The target is a DUF2258 domain-containing protein from unclassified Candidatus Hadarchaeia.

Target sequence: MDITEFIGRSVNAPKFLGTLERQGWFVSYTILLAEKHVEDPEGKRIVVAVVLLGDYLWNIQTIRFEEVVYGAERTRRKKLENPPPEIAEKILEEIKHAFERAKELPDHIKKRLEEFKAQTATEAGSF

Starting antibody Fv, numbered sequentially along each chain: VH: QVQLVQSGGGLVKPGGSLRLSCAASGFNVNERLMSWIRQAPGKGLEWVSDIQAFDGDTEYADFVKGRLTISRDNVKNSMYLHMNSLRVEDTAVYYCARGAYGDGVWGQGTLVTVSA VL: EIVMTQSPGTLSLSPGETATLSCRASQMIRNDNVAWYQQRRGQAPRLLIYGASFRATDTPDRFRGSGSGTDFILTISRLEPEDFAVYYCQYSNEYSHTFGQGTKLEIK

The predicted pose of the binder on its target:
Amino acid sequence: MDITEFIGRSVNAPKFLGTLERQGWFVSYTILLAEKHVEDPEGKRIVVAVVLLGDYLWNIQTIRFEEVVYGAERTRRKKLENPPPEIAEKILEEIKHAFERAKELPDHIKKRLEEFKAQTATEAGSF
Amino acid sequence: QVQLVQSGGGLVKPGGSLRLSCAASGFNVNERLMSWIRQAPGKGLEWVSDIQAFDGDTEYADFVKGRLTISRDNVKNSMYLHMNSLRVEDTAVYYCARGAYGDGVWGQGTLVTVSA
Amino acid sequence: EIVMTQSPGTLSLSPGETATLSCRASQMIRNDNVAWYQQRRGQAPRLLIYGASFRATDTPDRFRGSGSGTDFILTISRLEPEDFAVYYCQYSNEYSHTFGQGTKLEIK
Repeated sequence: MDITEFIGRSVNAPKFLGTLERQGWFVSYTILLAEKHVEDPEGKRIVVAVVLLGDYLWNIQTIRFEEVVYGAERTRRKKLENPPPEIAEKILEEIKHAFERAKELPDHIKKRLEEFKAQTATEAGSF
Repeated sequence: QVQLVQSGGGLVKPGGSLRLSCAASGFNVNERLMSWIRQAPGKGLEWVSDIQAFDGDTEYADFVKGRLTISRDNVKNSMYLHMNSLRVEDTAVYYCARGAYGDGVWGQGTLVTVSA
Repeated sequence: EIVMTQSPGTLSLSPGETATLSCRASQMIRNDNVAWYQQRRGQAPRLLIYGASFRATDTPDRFRGSGSGTDFILTISRLEPEDFAVYYCQYSNEYSHTFGQGTKLEIK
């Protein structure tokens, strides 16, 4: 399963984020952000999965992983290019489940998508 | 500043009905996952039902399906548990709570006693 | 159907000591679905730990969660008088919302 299958796709944002919240994700409905913290089975790393939706189209803009890094004086988060496969697979299964529950869009998002596609088709035809 | 204040409990006979109320302040009740959890006297915690943020999708524990109904009223900023066909084993303190695990805001609890 | 079994049922200790509370799942589960709650006498429960090991907001650092698979532990170091309460573990996902039966931590 590849995260690029979800990037750019619109969802019913409250339903998508609500499904993730039920699965233990931390969710902000204000900035349309969801995060889940997963400890490596060996207890050495904390992986943070991050999902961000766009405010206008409710499109999935970001799915990324981060690693918590402990410094002498403060804790930081750094991008994690290659998350442990077990964690990545399970996280993507949760995202896929939320996507399937939320793929039926409300009318106002469908309308925005139609307008966006029409604008994009017009610009492509000007080439 | 975030608070859940409960009301509506009491004594009722088997087969009776009650409506429990959970009034929220400091946040909008429709903007978060909201849950009911119960605790029989001297016993542990038992999840009852929840309602999803915004679209209001609901889930129920198998033992209460068909008798208890969760709802909310965005104007009054409140969540409800509509209880029908009550049984003696439904006797418990009922808590409302916000969120799954993450922020743990709980109401003070409301006692429901079902007794002949 | 996941069952969470807590032990011991009652733990009698003195302030300053360290408490170790156990929660066992009936089958392998993921750490990210495990939480611990504190309930003081006459009060509503309060979230302490989520994801097996992450402290919730306002949880003192003397509370430490650990474990994986089927065995989960809550450790409370340097017990304070307010820590004598009942503790529940919980497993929750879309299909299962189960609490353990509780461990009562009482003053010796």

Every structure here is a computed model of target and binder, and every binding outcome is a prediction from those models rather than a measurement.

The first step applies heavy-chain p.Leu33Tyr to the starting design, and predicted binding is far weaker. Leu33, in CDR-H1, rests against target Glu21 and Arg22, whose long side chains offer nonpolar stems for a leucine to touch. With tyrosine, the model finds no reliable placement for the antibody. A rigid ring may be too bulky here. The starting design remains the current lead.

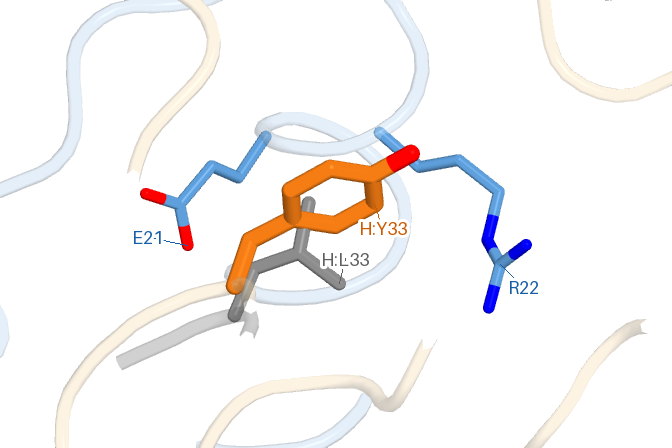
Heavy-chain p.Leu33Tyr beside target Glu21 and Arg22, with the old side chain gray, the new one orange and target residues blue. Throughout, dashed lines are the polar contacts of just the one model drawn; some don't hold up in repeat predictions, and the text doesn't count them.

Next comes light-chain p.His97Thr, which is about level with the current lead by the score. Neither side chain at this CDR-L3 position keeps a steady hold on the target. Elsewhere, heavy-chain Asp57 loses its salt bridge to target Arg22 and gains one to target Lys15, while light-chain Phe54 picks up target Val38. These shifts may offset one another, and the swap is not kept.

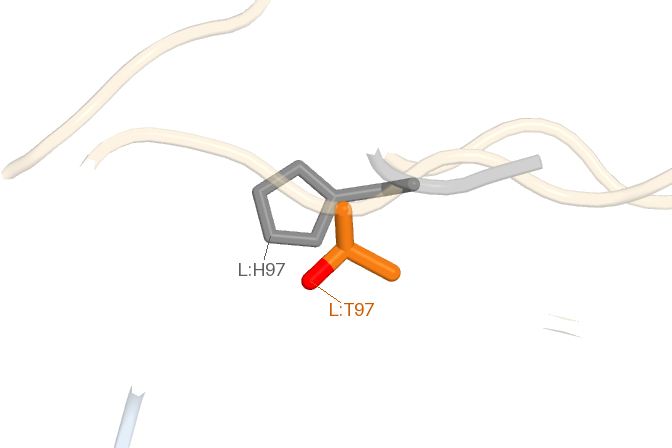
Light-chain p.His97Thr, with no target residue near enough to draw.

Heavy-chain p.Leu33Pro together with light-chain p.Phe54Tyr/p.Tyr95Asn is computed to be unfavorable. Proline keeps target Glu21 but no longer reaches Arg22. In CDR-L2, the new tyrosine keeps target His37 but loses Ile46, and the asparagine in CDR-L3 gives up a faint touch on target His97. Heavy-chain Asp57 also loses its salt bridge to target Arg22, and heavy-chain Glu59 stops packing there. A looser grip on that arginine is a plausible cause, though the swaps cannot be judged separately.

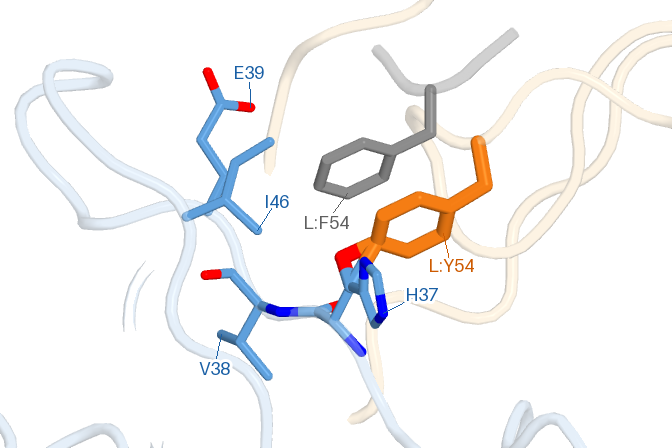
Light-chain p.Phe54Tyr with target His37, Val38, Glu39 and Ile46.

For heavy-chain p.Asp50Ala, the predicted effect is strongly negative. Asp50, in CDR-H2, forms a salt bridge with target Arg22, as do heavy-chain Asp57 and Glu59. Alanine removes the carboxylate, and the complex can no longer be modeled with confidence. Since this swap stands alone, it suggests that the neighboring acids cannot make up for Asp50.

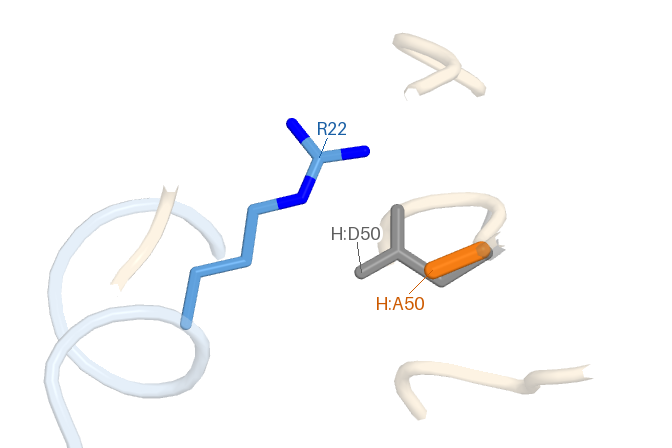
Heavy-chain p.Asp50Ala near target Arg22, with the variant laid onto the earlier design's pose.

The next step, heavy-chain p.Glu31Tyr/p.Leu33Tyr/p.Glu59Tyr, is far inferior by the score. Glu31 only grazes target Tyr29, but Leu33 packs against target Glu21 and Arg22, and Glu59 both lies along that arginine and pairs with its charge. The variant has no dependable pose. Tyr33 alone already produces such a result, so little can be learned about the other tyrosines.

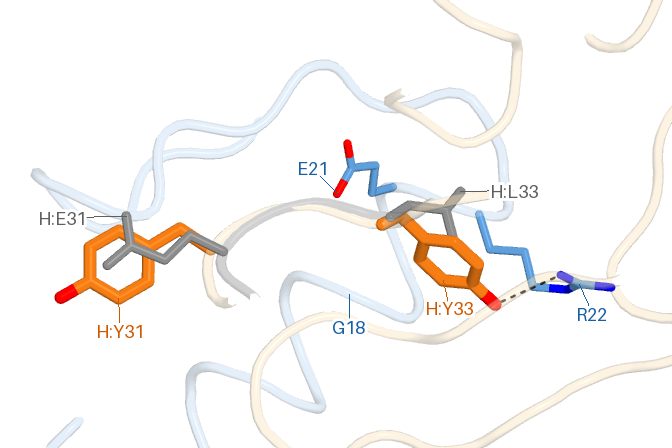
Heavy-chain p.Leu33Tyr/p.Glu31Tyr with target Gly18, Glu21 and Arg22.

With heavy-chain p.Glu31Asp and light-chain p.Tyr50Asn/p.Glu94Asp, predicted binding is much weaker. Heavy-chain Glu31 has only its marginal contact with target Tyr29 to lose. Light-chain Tyr50, a framework residue, lies against target Phe26, while light-chain Glu94 hydrogen-bonds to target His97 and forms a salt bridge with target Arg101. Asparagine removes an aromatic face, and aspartate keeps the charge but shortens its reach. Either could matter, but the placement is too uncertain to say.

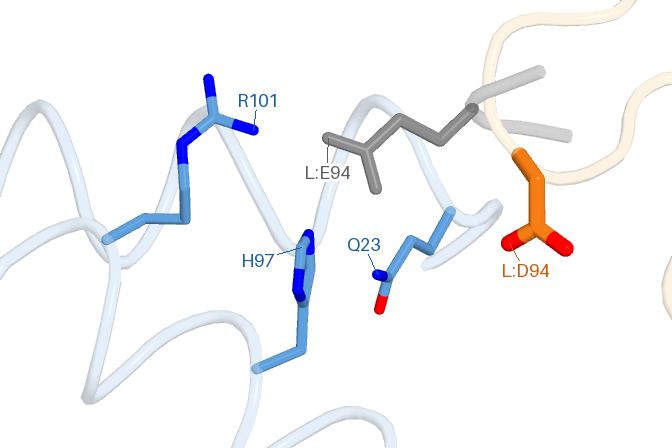
Light-chain p.Glu94Asp with target Gln23, His97 and Arg101.

Combining heavy-chain p.Asp55Asn/p.Gly99Leu with light-chain p.Tyr50Ser is computed to be highly unfavorable. In the current lead, Asp55 sits against target Lys15, Gly99 in CDR-H3 brushes target Glu21, and Tyr50 meets target Phe26. The swaps remove a charge near a lysine, add bulk where there is no side chain, and again delete the ring. No trustworthy pose emerges to separate these explanations.

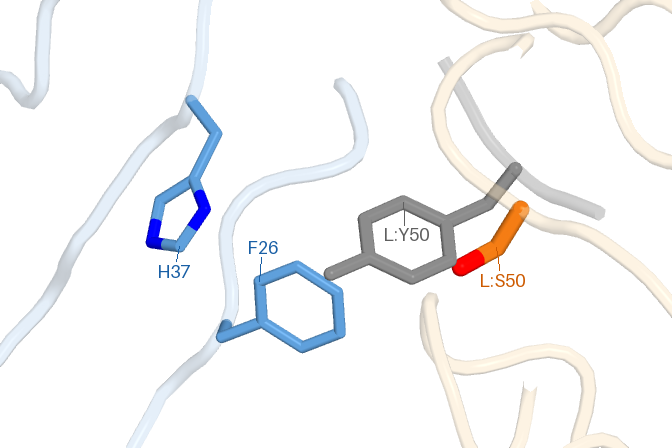
Light-chain p.Tyr50Ser near target Phe26 and His37, with the variant laid onto the earlier design's pose.

Heavy-chain p.Asp50Asn/p.Glu59Tyr plus light-chain p.Asn31Arg has a large negative predicted effect. Both heavy-chain swaps take away salt-bridge partners of target Arg22, whereas Asn31, in CDR-L1, has no stable target contact to lose. The model cannot settle on a complex. Asparagine is close to aspartate in size but neutral, so the result fits a need for charge at heavy-chain position 50, without isolating it.

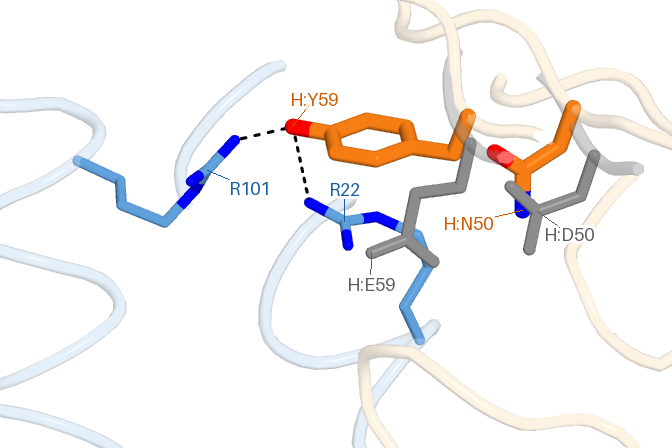
Heavy-chain p.Glu59Tyr/p.Asp50Asn with target Arg22 and Arg101.

Pairing heavy-chain p.Asp50Ala with light-chain p.Asp32Ser/p.Tyr95Phe gives a design far inferior by the score. Light-chain Asp32 and Tyr95 make only glancing contacts, with target His37 and His97 respectively, and the variant again lacks a convincing pose. Losing the Asp50 salt bridge to target Arg22 is probably enough to explain this, and the light-chain swaps offer no rescue.

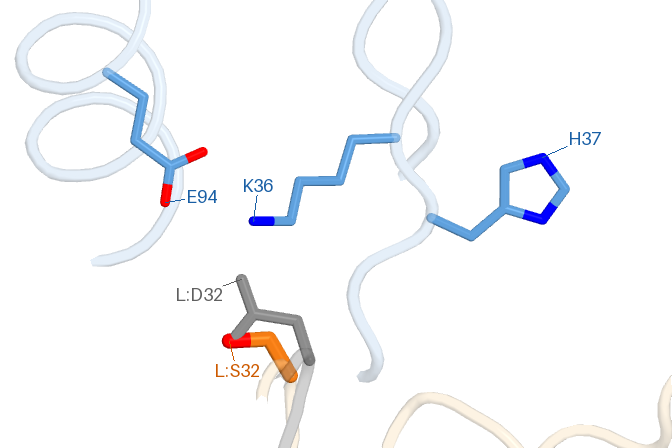
Light-chain p.Asp32Ser near target Lys36, His37 and Glu94, with the variant laid onto the earlier design's pose.

Light-chain p.Phe54Asn on its own is computed to be unfavorable. The phenylalanine covers target His37 and Ile46 on the target's strands, and with asparagine the pose becomes uncertain. A small polar amide is presumably a poor substitute for a broad nonpolar ring. The earlier tyrosine also loses Ile46, albeit among other swaps, which is consistent with a preference for a nonpolar side chain.

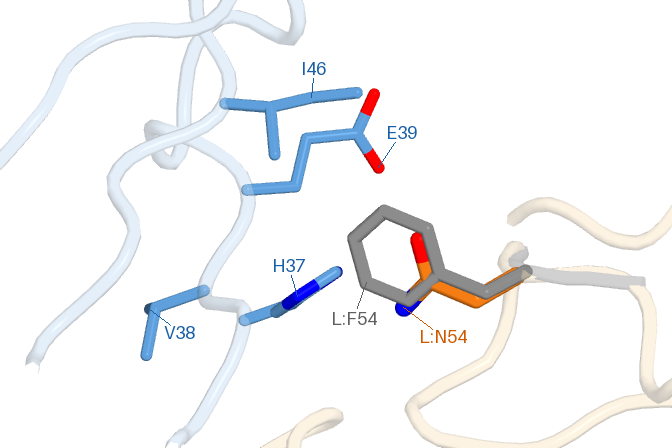
Light-chain p.Phe54Asn near target His37, Val38, Glu39 and Ile46, with the variant laid onto the earlier design's pose.

Under heavy-chain p.Leu33Phe/p.Asp55Pro and light-chain p.Arg30Phe, predicted binding is far weaker. The original residues pack against target Glu21 and Arg22, Lys15, and Lys90, respectively, and the variant cannot be placed reliably. Another ring at heavy-chain position 33 is a natural suspect, although proline may also distort CDR-H2 and the light-chain swap is not tested separately.

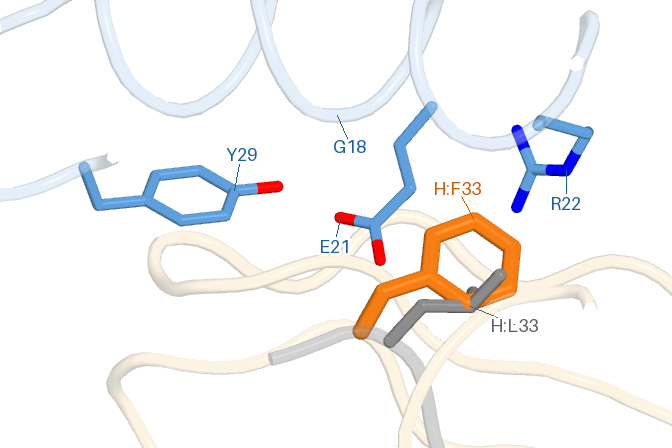
Heavy-chain p.Leu33Phe with target Gly18, Glu21, Arg22 and Tyr29.

The predicted effect of heavy-chain p.Leu33Ala is strongly negative. A methyl group offers little of the surface that leucine presents to target Glu21 and Arg22, and no credible pose is found. Taken with the rings and the proline, this suggests that the site needs a close fit, with enough side chain to reach both residues without crowding them.

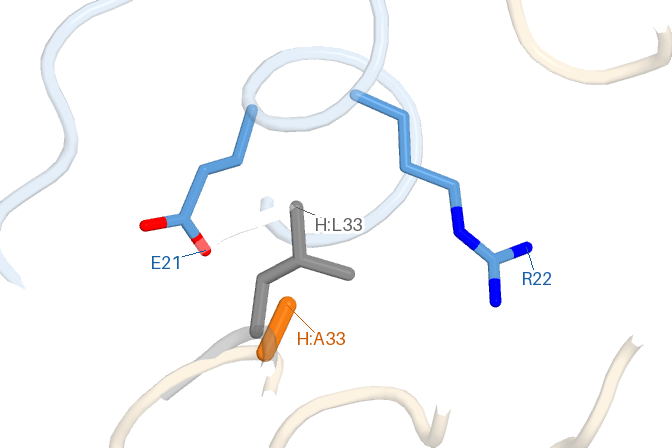
Heavy-chain p.Leu33Ala with target Glu21 and Arg22.

Heavy-chain p.Phe54Val leaves predicted binding essentially unchanged. Valine at this CDR-H2 position packs against target Pro14 and Tyr29 just as phenylalanine does, so the patch appears to accept nonpolar contact without requiring a ring. Light-chain Phe54 gains target Val38 and light-chain Tyr95 settles against target His97, with no net benefit. The starting design is still the current lead.

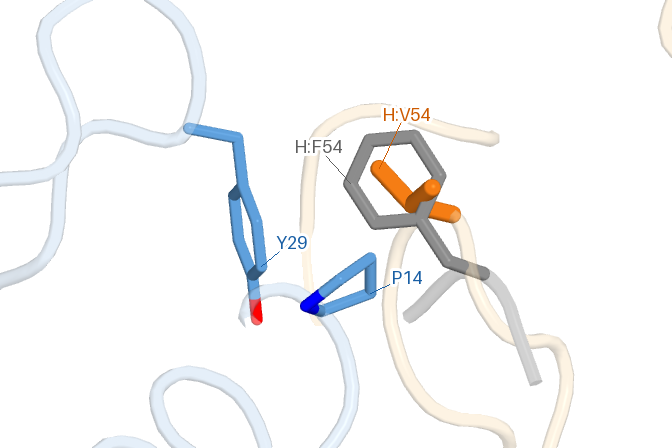
Heavy-chain p.Phe54Val with target Pro14 and Tyr29.

Heavy-chain p.Gln52Thr/p.Phe54Ile with light-chain p.Arg30Ile is far superior by the score and becomes the current lead. Thr52 keeps the contact with target Gly18, Ile54 keeps target Pro14 and Tyr29, and Ile30 only skims target Lys90, where arginine packed. The new contacts arise elsewhere. Heavy-chain Asp55 meets target Pro14, light-chain Asn31 hydrogen-bonds to target Glu94, and light-chain Asn33 hydrogen-bonds to the backbone of target Gln23.

Compact side chains in CDR-H2 may let the target's helix sit more snugly, and removing the arginine may ease repulsion from target Lys90. No single swap can be given the credit, and all three are carried forward.

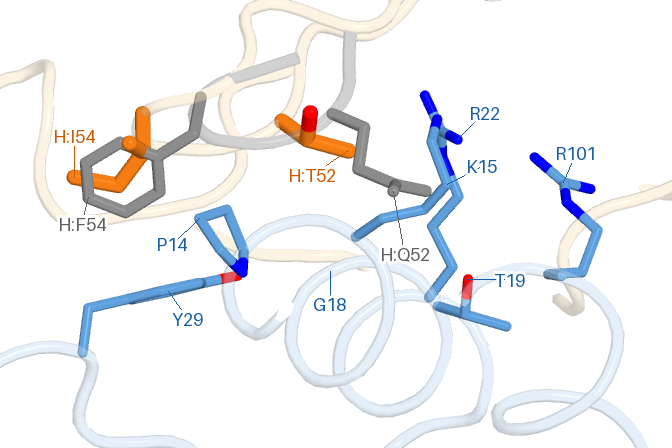
Heavy-chain p.Gln52Thr/p.Phe54Ile with target Pro14, Gly18, Arg22 and Tyr29 among the surrounding residues.

Applied to this new lead, heavy-chain p.Leu33Tyr is computed to be highly unfavorable. This time there is a pose to inspect. Tyrosine still packs against target Glu21 and Arg22, but the backbone hydrogen bond that Leu33 makes with Glu21 disappears, as does the salt bridge from heavy-chain Arg32 to the same glutamate. The ring seems to preserve contact at the cost of the polar pairings around it, so leucine stays.

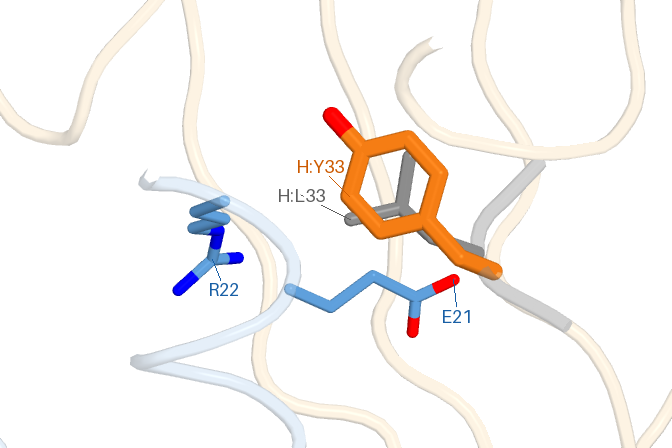
Heavy-chain p.Leu33Tyr with target Glu21 and Arg22.

Light-chain p.His97Thr also returns on this background. Predicted binding is stronger, and the variant becomes the current lead. The position still has no lasting target contact. Light-chain Asn33, however, gains a hydrogen bond to the backbone of target Arg22 and packs against target Gln23, which light-chain Glu94 now hydrogen-bonds as well.

In exchange, heavy-chain Asp55 and Glu59 lose their salt bridges to target Lys15 and Arg22, respectively, and light-chain Asn31 loses its hydrogen bond to target Glu94. The benefit is presumably indirect, perhaps through the seating of the light-chain loops. A swap that is neutral on one background can evidently be worth keeping on another.

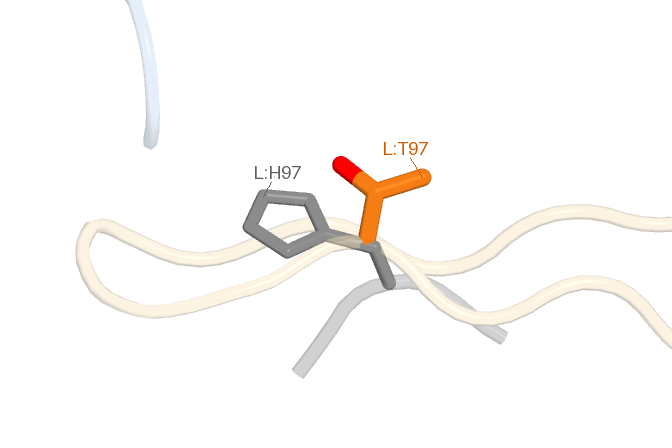
Light-chain p.His97Thr, with no target residue within drawing range.

With heavy-chain p.Thr52His, the predicted effect is strongly negative. Histidine still touches target Gly18, but heavy-chain Asp57 loses its backbone hydrogen bond to target Arg22 and its salt bridges to Arg22 and Arg101. It pairs with target Lys15 instead, while light-chain Asn93 and Ser96 form backbone hydrogen bonds with target Arg22. These gains do not compensate. The ring probably disturbs the arrangement around the arginine in a way that compact threonine and flexible glutamine avoid, and the swap is dropped.

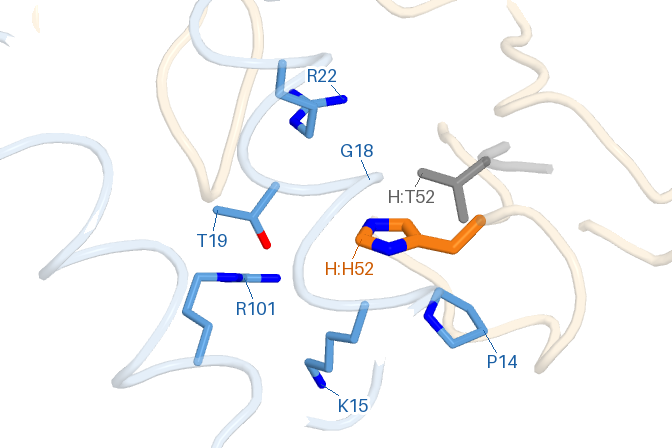
Heavy-chain p.Thr52His with target Lys15, Gly18, Arg22 and Arg101 among the surrounding residues.

The best design overall carries heavy-chain p.Gln52Thr/p.Phe54Ile and light-chain p.Arg30Ile/p.His97Thr. Its modeled interface is confident, and its predicted binding is far stronger than that of the starting design.

Final sequence: VH: QVQLVQSGGGLVKPGGSLRLSCAASGFNVNERLMSWIRQAPGKGLEWVSDITAIDGDTEYADFVKGRLTISRDNVKNSMYLHMNSLRVEDTAVYYCARGAYGDGVWGQGTLVTVSA VL: EIVMTQSPGTLSLSPGETATLSCRASQMIINDNVAWYQQRRGQAPRLLIYGASFRATDTPDRFRGSGSGTDFILTISRLEPEDFAVYYCQYSNEYSTTFGQGTKLEIK

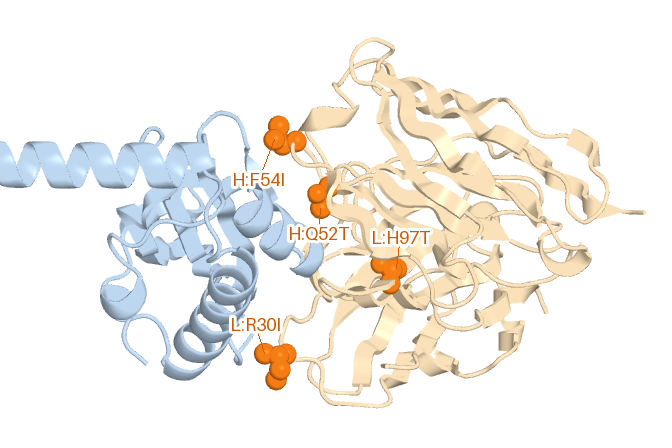
The whole final complex, with the target pale blue, the binder pale orange and side chains that differ from the start shown as orange spheres.

The predictions favor a binder organized around target Glu21 and Arg22. On the heavy chain, that means Leu33 fitted against both, Arg32 paired with the glutamate, and acidic Asp50 and Asp57 paired with the arginine, with Asp57 also reaching target Arg101. Position 52 suits a compact residue such as threonine against target Gly18. Position 54 takes a nonpolar side chain against target Pro14 and Tyr29, and it need not be aromatic. Heavy-chain Tyr101 adds packing on target Trp25 and Phe26.

On the light chain, the models favor Phe54 across the target patch of His37, Val38, Glu39 and Ile46, with Ser53 hydrogen-bonding to Glu39. Polar Asn31, Asn33 and Glu94 gather around target Gln23, and that glutamate also engages target His97 and Arg101, though none of these three is tested alone. Ile30 lies against target Lys90, and Thr97 helps in this setting without a steady contact of its own.

The swaps to avoid, by these predictions, are those that enlarge or shrink heavy-chain Leu33, remove the charge of heavy-chain Asp50, put histidine at heavy-chain position 52, or trade the ring of light-chain Phe54 for a small polar group.